Side-chain changes in a minibinder against an Acinetobacter antitoxin

The target was the antitoxin Xre/MbcA/ParS toxin-binding domain-containing protein from Acinetobacter.

Target sequence: MYQEAMTLPTTVLVKATSRIAEQLQLTQSELATILGVPEQEVLSLVHMDDLDPHTSEGKQALALVQLYQQLFKLAGGDFEVMRLFINSPNRYLDDQLPRRLIQTPQGFSKVIDLLERMRHI

Starting binder sequence: MSKLEKAFVKLVKKLRKEGVDINTEAGEEKLFFEFVEIYATEEYKDYSGEEAKAIYKKLSKEAKNN

The two are predicted to dock like this:
């Protein structure tokens, strides 16, 4: 891939958030909101620097990775089921969209809590 | 091997024990994201993202060939 070959340096956490946005079809604006950064900074993070998991945005990126993993396990690795979950009103979330909820800190926590309760760990 | 490389090898063994086929798209996805969670802990803070990416790329190819 020309993008990977030409990009220096990249981070695994940045790569993870990019893959999540692609799979869940999150827009740049939505990803920026989830990470708590301006939309212009999403492009910078993707192309420029290590996303430090000890910063605010890095902690939020790690939380997004954890949410994605729980959803992946719940969906049995089926990407279409994952997209269906994120894009469907959910009775246990007061008929709200998980996609919209994950864009606020309080809503993000609600979705994580629901996913954890739905998994048998 | 480095500490992070040893953690990767241990992860591959764990996933195979769980029945995960890392040669499938879904299995590789699981391997990648679980490796990201390991890398993101305080224990591995001294590894840059570039180092972690290089480790993943190298060792995932080796694991898939074996």
């Amino acid at each position: 891939m020309y993008q990977e070959a030409m990009t220096l340096p990249t981070t695994v956490l940045v790569k993870a958030t990019s893959r999540i946005a692609e799979q869940l079809q999150l827009t740049q604006s939505e990803l920026a909101t989830i990470l708590g950064v301006p939309e212009q900074e999403v492009l910078s993070l993707v192309h420029m620097d290590d996303l430090d998991p000890h910063t605010s945005e890095g902690k939020q990126a790690l939380a997004l990775v954890q949410l994605y993993q729980q959803l992946f396990k719940l969906a049995g690795g089926d990407f279409e089921v994952m997209r269906l979950f994120i894009n469907s009103p959910n009775r246990y979330l007061d008929d709200q969209l998980p996609r919209r909820l994950i864009q606020t800190p309080q809503g993000f926590s609600k979705v994580i809590d629901l996913l954890e309760r739905m998994r048998h760990i | 091997m480095s500490k992070l490389e040893k953690a990767f090898v241990k992860l591959v063994k764990k996933l195979r024990k769980e029945g995960v086929d890392i040669n499938t798209e879904a299995g590789e996805e699981k391997l990648f994201f679980e490796f990201v969670e390991i890398y993101a802990t305080e224990e591995y803070k001294d590894y840059s993202g570039e180092e972690a990416k290089a480790i993943y790329k190298k060792l995932s190819k080796e694991a898939k060939n074996n």

All complexes of target and binder were modelled, and the binding outcomes were predicted from them rather than measured.

1. The binder bearing p.Tyr39Phe was predicted to engage the target about as tightly as the starting design did. The change removed a hydroxyl group from an aromatic ring in the binder's second helix. Neither version could be placed reliably on the target, so their contacts could not be compared, and the starting design was retained.

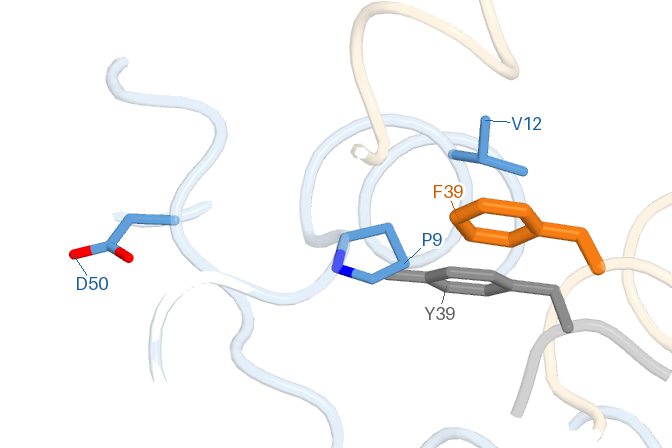
The p.Tyr39Phe change, with the old side chain in gray, the new one in orange, and target residues Pro9, Val12 and Asp50 in blue. Only one of the repeated predictions is pictured each time, with dashes for its possible hydrogen bonds; the description keeps to bonds found in a majority of the models.

2. The computed affinity of the p.Ala26Val mutant, set against the starting design, came out far ahead. The binder now adopted a well-defined pose, although Val26, in helix 2, only grazed target Phe72 and Gly77. The larger nonpolar side chain may have helped to seat the helix, but such faint contacts did not explain the size of the gain. This mutant became the best design so far.

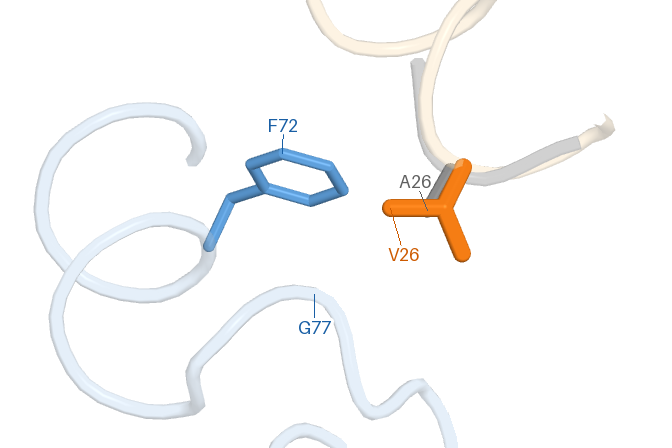
The p.Ala26Val change beside target Phe72 and Gly77.

3. The p.Glu50Asn mutant roughly kept its predicted affinity. In helix 3, binder Glu50 had lain near the similarly charged Asp49 of the target, whereas the neutral asparagine rested against target Pro9. Exchanging a possible repulsion for this contact brought no evident benefit, and Glu50 stayed.

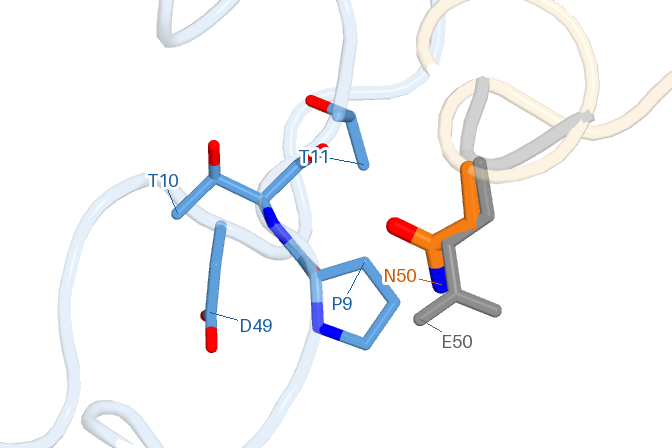
The p.Glu50Asn change with target Pro9, Thr10, Thr11 and Asp49.

4. The binder was changed by p.Phe32Pro, and a severe impairment of modelled binding followed. From helix 2, Phe32 had packed against target Val12, Lys15, Ala16 and Arg19. The mutant took up a different pose, in which proline merely brushed target Thr7, Pro9 and Val12. Besides removing the ring, proline probably disturbed the helix, since it cannot donate a backbone hydrogen bond.

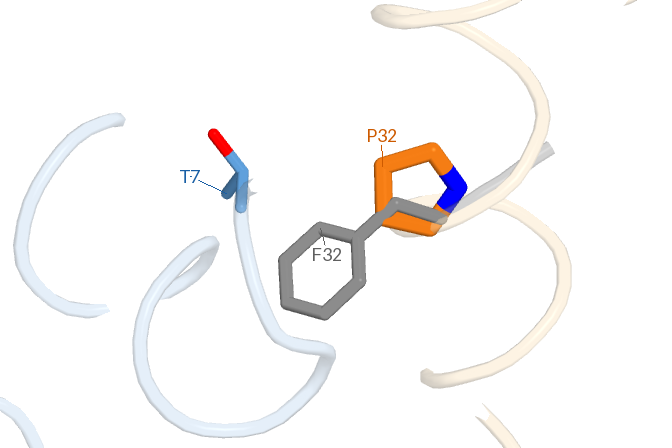
The p.Phe32Pro change and target Thr7, with the old binder laid onto the new pose.

5. With p.Phe32Asp, the binder was predicted to hold the target far less tightly than the best design so far did. The ring's contacts with target Val12, Lys15, Ala16 and Arg19 gave way to an uncertain placement of the whole binder. Despite the two basic residues nearby, a short carboxylate apparently could not replace a broad nonpolar surface.

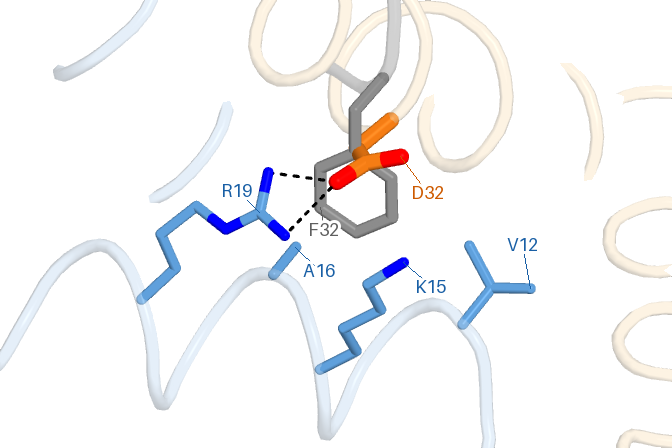
The p.Phe32Asp change with target Val12, Lys15, Ala16 and Arg19.

6. The expected affinity of the p.Glu37Trp mutant fell far behind that of the best design so far. Glu37, in helix 2, had both touched and hydrogen-bonded to target Gln69. Tryptophan instead lay against target Val65 in an altered pose, suggesting that the bulky indole could not take over the polar pairing in the original arrangement.

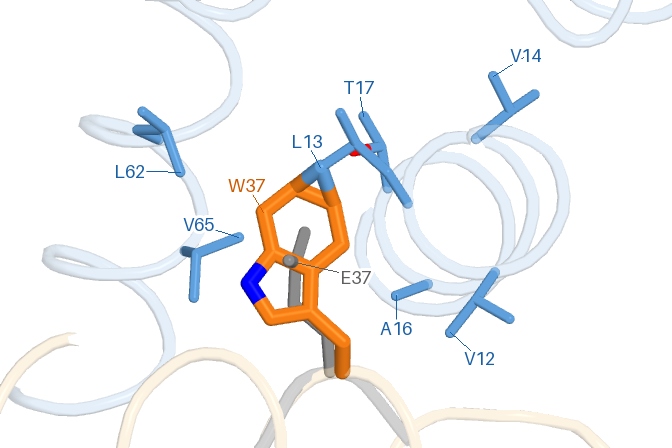
The p.Glu37Trp change, with the old binder laid onto the new pose and target residues including Val12, Leu13, Ala16, Leu62 and Val65.

7. The p.Val36Asp mutant lost much of its predicted affinity. Val36 had projected from helix 2 onto target Ala16 and Val65, and with aspartate no dependable complex emerged. The likely cost was that of stripping water from a charge beside two nonpolar side chains that offered nothing in return.

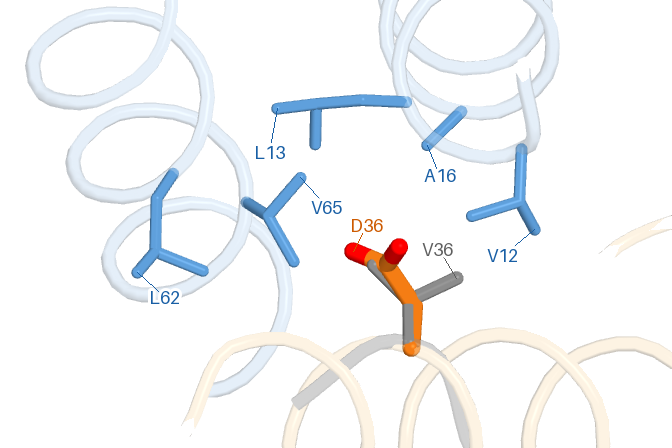
The p.Val36Asp mutant overlaid on the earlier design's pose, with target Val12, Leu13, Ala16, Leu62 and Val65.

8. The change p.Phe33Lys was made in helix 2, and what followed was a large impairment of computed binding. Phe33 had lain among target Ala16, Arg19, Ile20, Val65, Tyr68 and Gln69, bridging two helical stretches. The lysine mutant could not be positioned with confidence. A flexible, charged chain presumably filled this largely hydrophobic site poorly and may have been repelled by target Arg19.

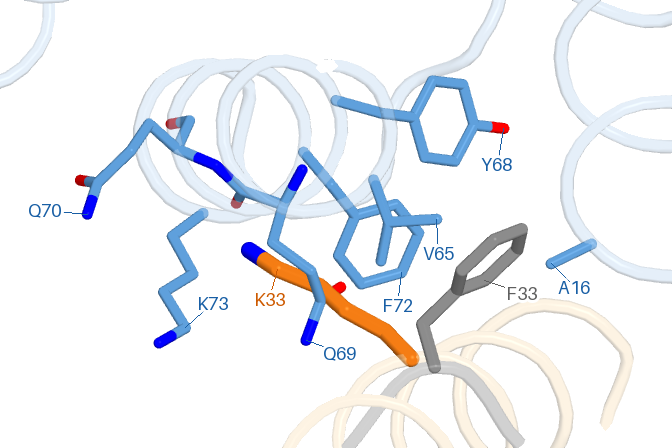
The p.Phe33Lys mutant overlaid on the earlier design's pose, with target residues including Ala16, Val65, Tyr68 and Gln69.

9. The binder carrying p.Glu37Lys was expected to engage the target much less tightly than the best design so far did. Glutamate had hydrogen-bonded to target Gln69, whereas the charge reversal left the binding mode unresolved. Neither the lysine nor the tryptophan side chain accepts hydrogen bonds as a carboxylate does, which could account for both results at this position.

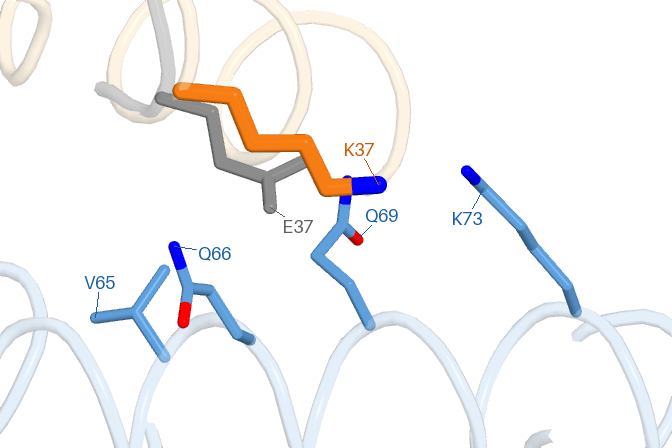
The p.Glu37Lys mutant overlaid on the earlier design's pose, with target Val65, Gln66, Gln69 and Lys73.

10. In modelled affinity, the p.Phe32Leu mutant came out behind the best design so far. Leucine still reached target Lys15 and Ala16, but no longer Val12 or Arg19. Binder Phe35 and Val36 gained contact with target Val12, as did binder Glu29 with target Tyr68. In helix 3, however, Gly49 lost its backbone hydrogen bond to target Val12, Ala52 its contact with that residue, and Lys53 its hydrogen bond to target Thr10. The penalty was milder than with proline or aspartate, suggesting that a smaller hydrophobic group did part of the ring's work.

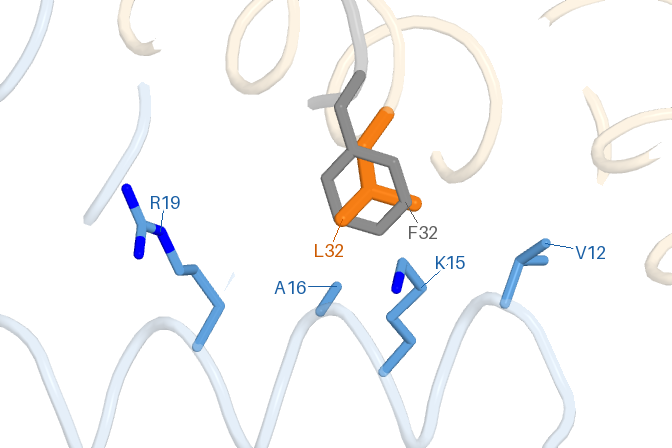
The p.Phe32Leu change with target Val12, Lys15, Ala16 and Arg19.

11. The p.Glu25Tyr mutant lost affinity in the prediction. Like the glutamate it replaced in helix 2, tyrosine leaned on target Phe79. It also formed a hydrogen bond to target Gln23, while binder Val26 settled against target Phe72. These added contacts did not explain the decline, and Glu25 was kept.

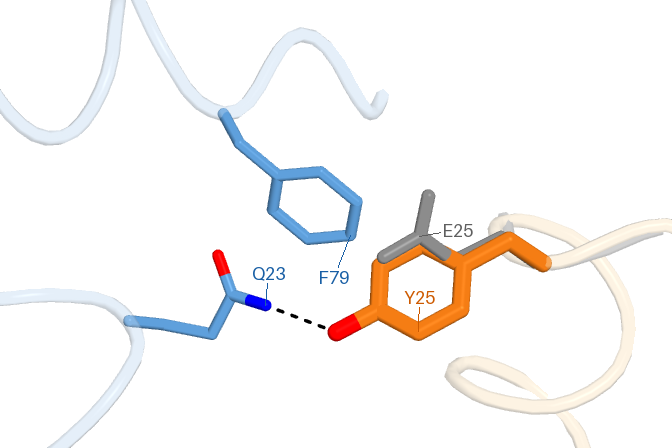
The p.Glu25Tyr change beside target Gln23 and Phe79.

12. The binder was altered by p.Glu29Gln, and predicted binding was greatly impaired. Glu29, in helix 2, had formed a salt bridge with target Arg19 and a hydrogen bond to Tyr68, while lying against Phe72 and Phe79. The mutant had no well-supported pose. Because glutamine preserves the approximate size of glutamate, the negative charge seemed to be the important feature.

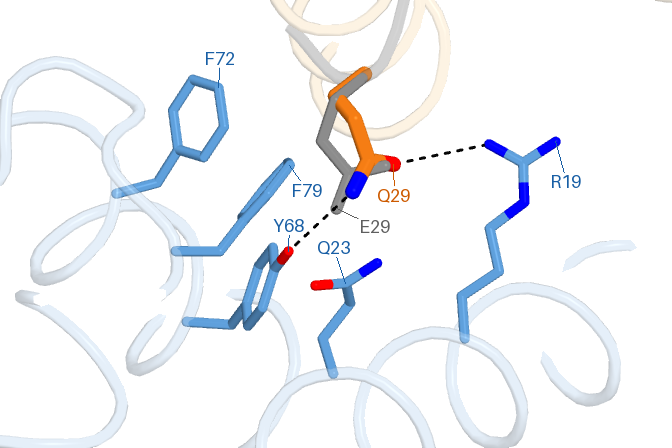
The p.Glu29Gln change with target Arg19, Gln23, Tyr68, Phe72 and Phe79.

13. The binder bearing p.Lys53Asp was predicted to engage the target more tightly than the best design so far did. Lys53, in helix 3, had hydrogen-bonded to target Thr10 and contacted both Thr10 and Val12. Aspartate instead nestled against target Thr11, Val12 and Lys15 and made a salt bridge with Lys15, a plausible source of the gain. Binder Glu29 also added packing against target Tyr68. The change was carried forward alongside p.Ala26Val.

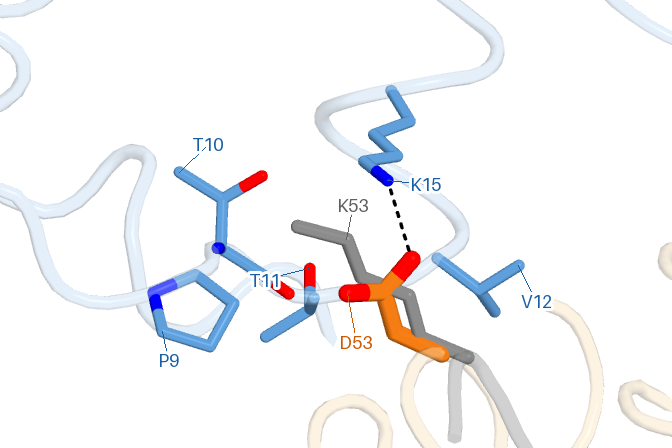
The p.Lys53Asp change with target Pro9, Thr10, Thr11, Val12 and Lys15.

14. The computed affinity of the p.Phe32Lys mutant, set against this updated design, came out far behind. Lysine made no persistent contact where phenylalanine had covered target Val12, Lys15, Ala16 and Arg19. The salt bridge from binder Glu28 to target Arg19 also disappeared, as did the backbone hydrogen bond from binder Gly49 to target Val12. A positive charge facing two basic residues probably compounded the loss of the ring.

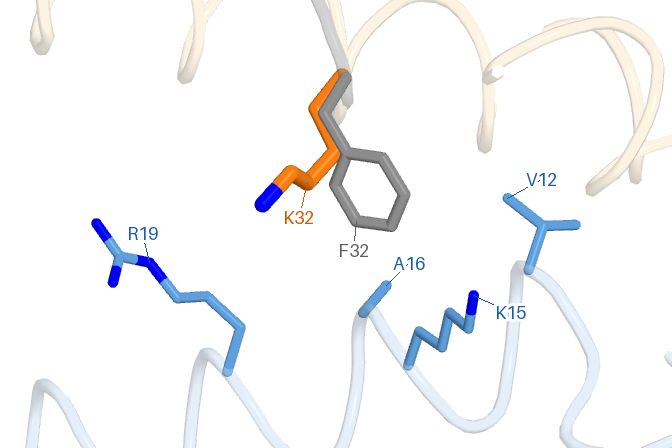
The p.Phe32Lys change with target Val12, Lys15, Ala16 and Arg19.

15. The p.Phe33Lys mutant, now made in the design containing Asp53, again suffered a large loss of predicted affinity. Phenylalanine had occupied the same site around target Ala16, Ile20, Val65 and Tyr68, and lysine once more left the binder's position uncertain. The salt bridge in helix 3 apparently could not compensate.

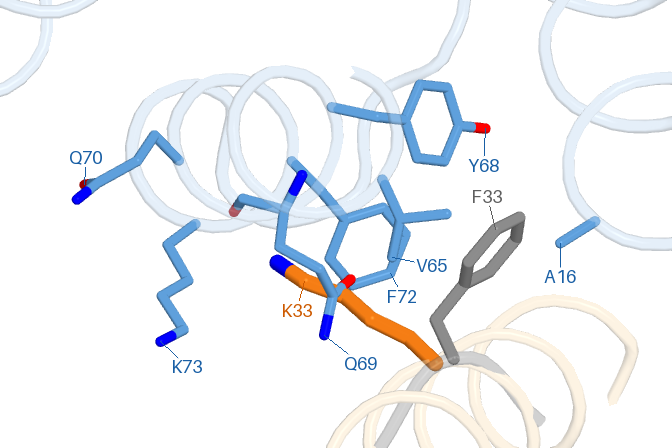
The p.Phe33Lys mutant laid onto the earlier design's pose, with target residues including Ala16, Val65, Tyr68 and Phe72.

16. The change p.Val36Leu was introduced, and modelled binding was strongly impaired. Leucine met target Val12 in place of valine's partners, Ala16 and Val65. Binder Tyr39 lost contact with target Pro53, and binder Ala40 with target Pro53 and Leu62, although binder Val26 gained contact with target Gly77. The longer side chain may have lifted the end of helix 2 away, implying that size mattered here as well as hydrophobicity.

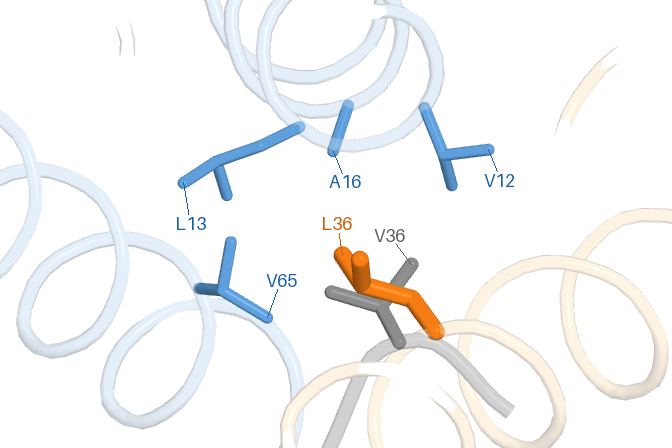
The p.Val36Leu change with target Val12, Leu13, Ala16 and Val65.

17. With p.Glu50Ser, the binder was expected to engage the target about as tightly as the best design so far did. Glutamate and serine alike only skimmed target Thr10 and Thr11. Together with the asparagine result, this suggested a tolerant position at the edge of the interface. The change was not adopted.

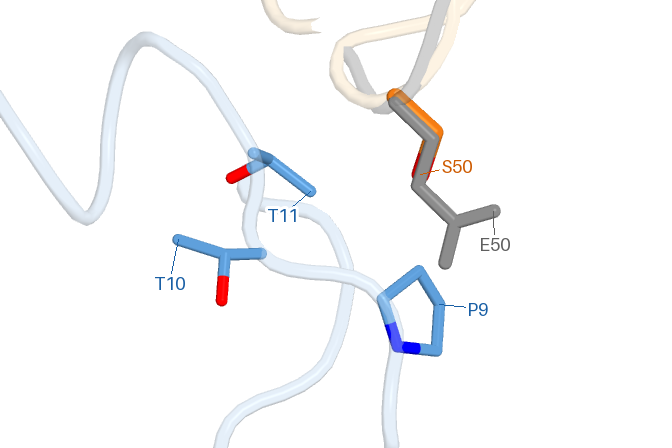
The p.Glu50Ser change with target Pro9, Thr10 and Thr11.

18. The predicted affinity of the p.Asp53Val mutant came out far behind that of the best design so far. Valine preserved the packing against target Thr11, Val12 and Lys15, but not the salt bridge. Binder Tyr39 and Ala40 parted from target Pro53, and binder Lys45 from target His54, while binder Glu37 gained packing against target Gln69. The missing charge pair probably contributed, but was unlikely to be the whole cause, since lysine had also lacked it at a smaller cost.

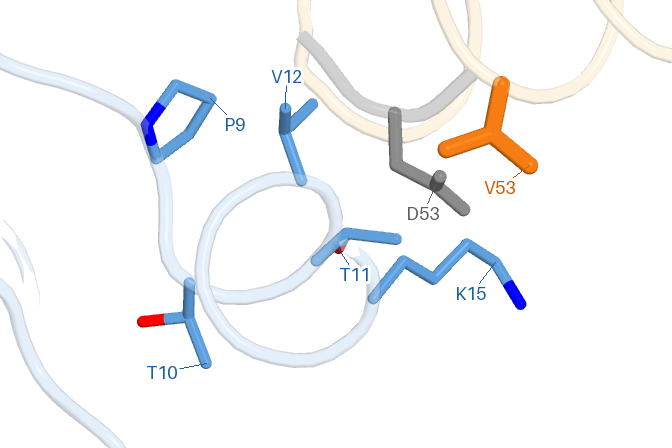
The p.Asp53Val change with target Pro9, Thr10, Thr11, Val12 and Lys15.

The best design overall was mutant 13, which combined p.Ala26Val with p.Lys53Asp. It was predicted to bind far better than the starting design, and its interface was modelled with confidence.

Final binder sequence: MSKLEKAFVKLVKKLRKEGVDINTEVGEEKLFFEFVEIYATEEYKDYSGEEADAIYKKLSKEAKNN

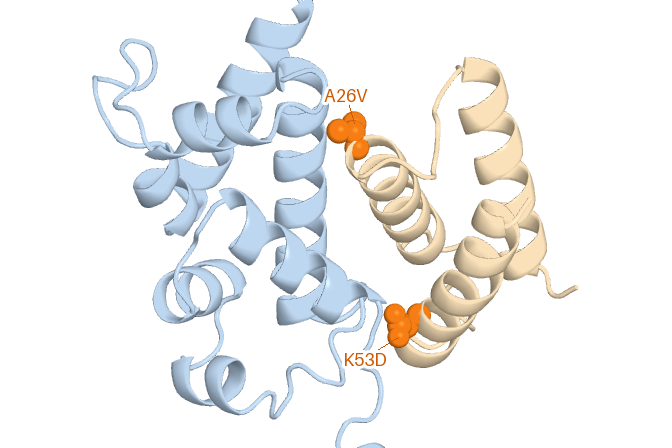
The whole final complex, with the target in pale blue, the binder in pale orange, and the side chains introduced by p.Ala26Val and p.Lys53Asp as orange spheres.

Taken together, the predictions favored a closely fitted hydrophobic core on binder helix 2. Phenylalanine was preferred at position 32, over target Val12, Lys15, Ala16 and Arg19, and at position 33, between the target's Ala16 and Ile20 on one side and its Val65 and Tyr68 on the other. A compact valine suited position 36, against target Ala16 and Val65. Valine was also strongly preferred to alanine at position 26, despite little direct contact.

Around this core, the predictions favored acidic binder residues with specific target partners: Glu29 with Arg19 and Tyr68, Glu37 with Gln69, and Asp53 with Lys15. The final model also paired binder Glu28 with target Arg19 and the backbone of binder Gly49 with that of target Val12, though neither position was varied. Binder position 50 accepted either asparagine or serine with little effect.

The changes to avoid, by these predictions, were charge at binder positions 32, 33 or 36, proline or even leucine at 32, extra length at 36, tyrosine at 25, and loss of the carboxylate at 29, 37 or 53.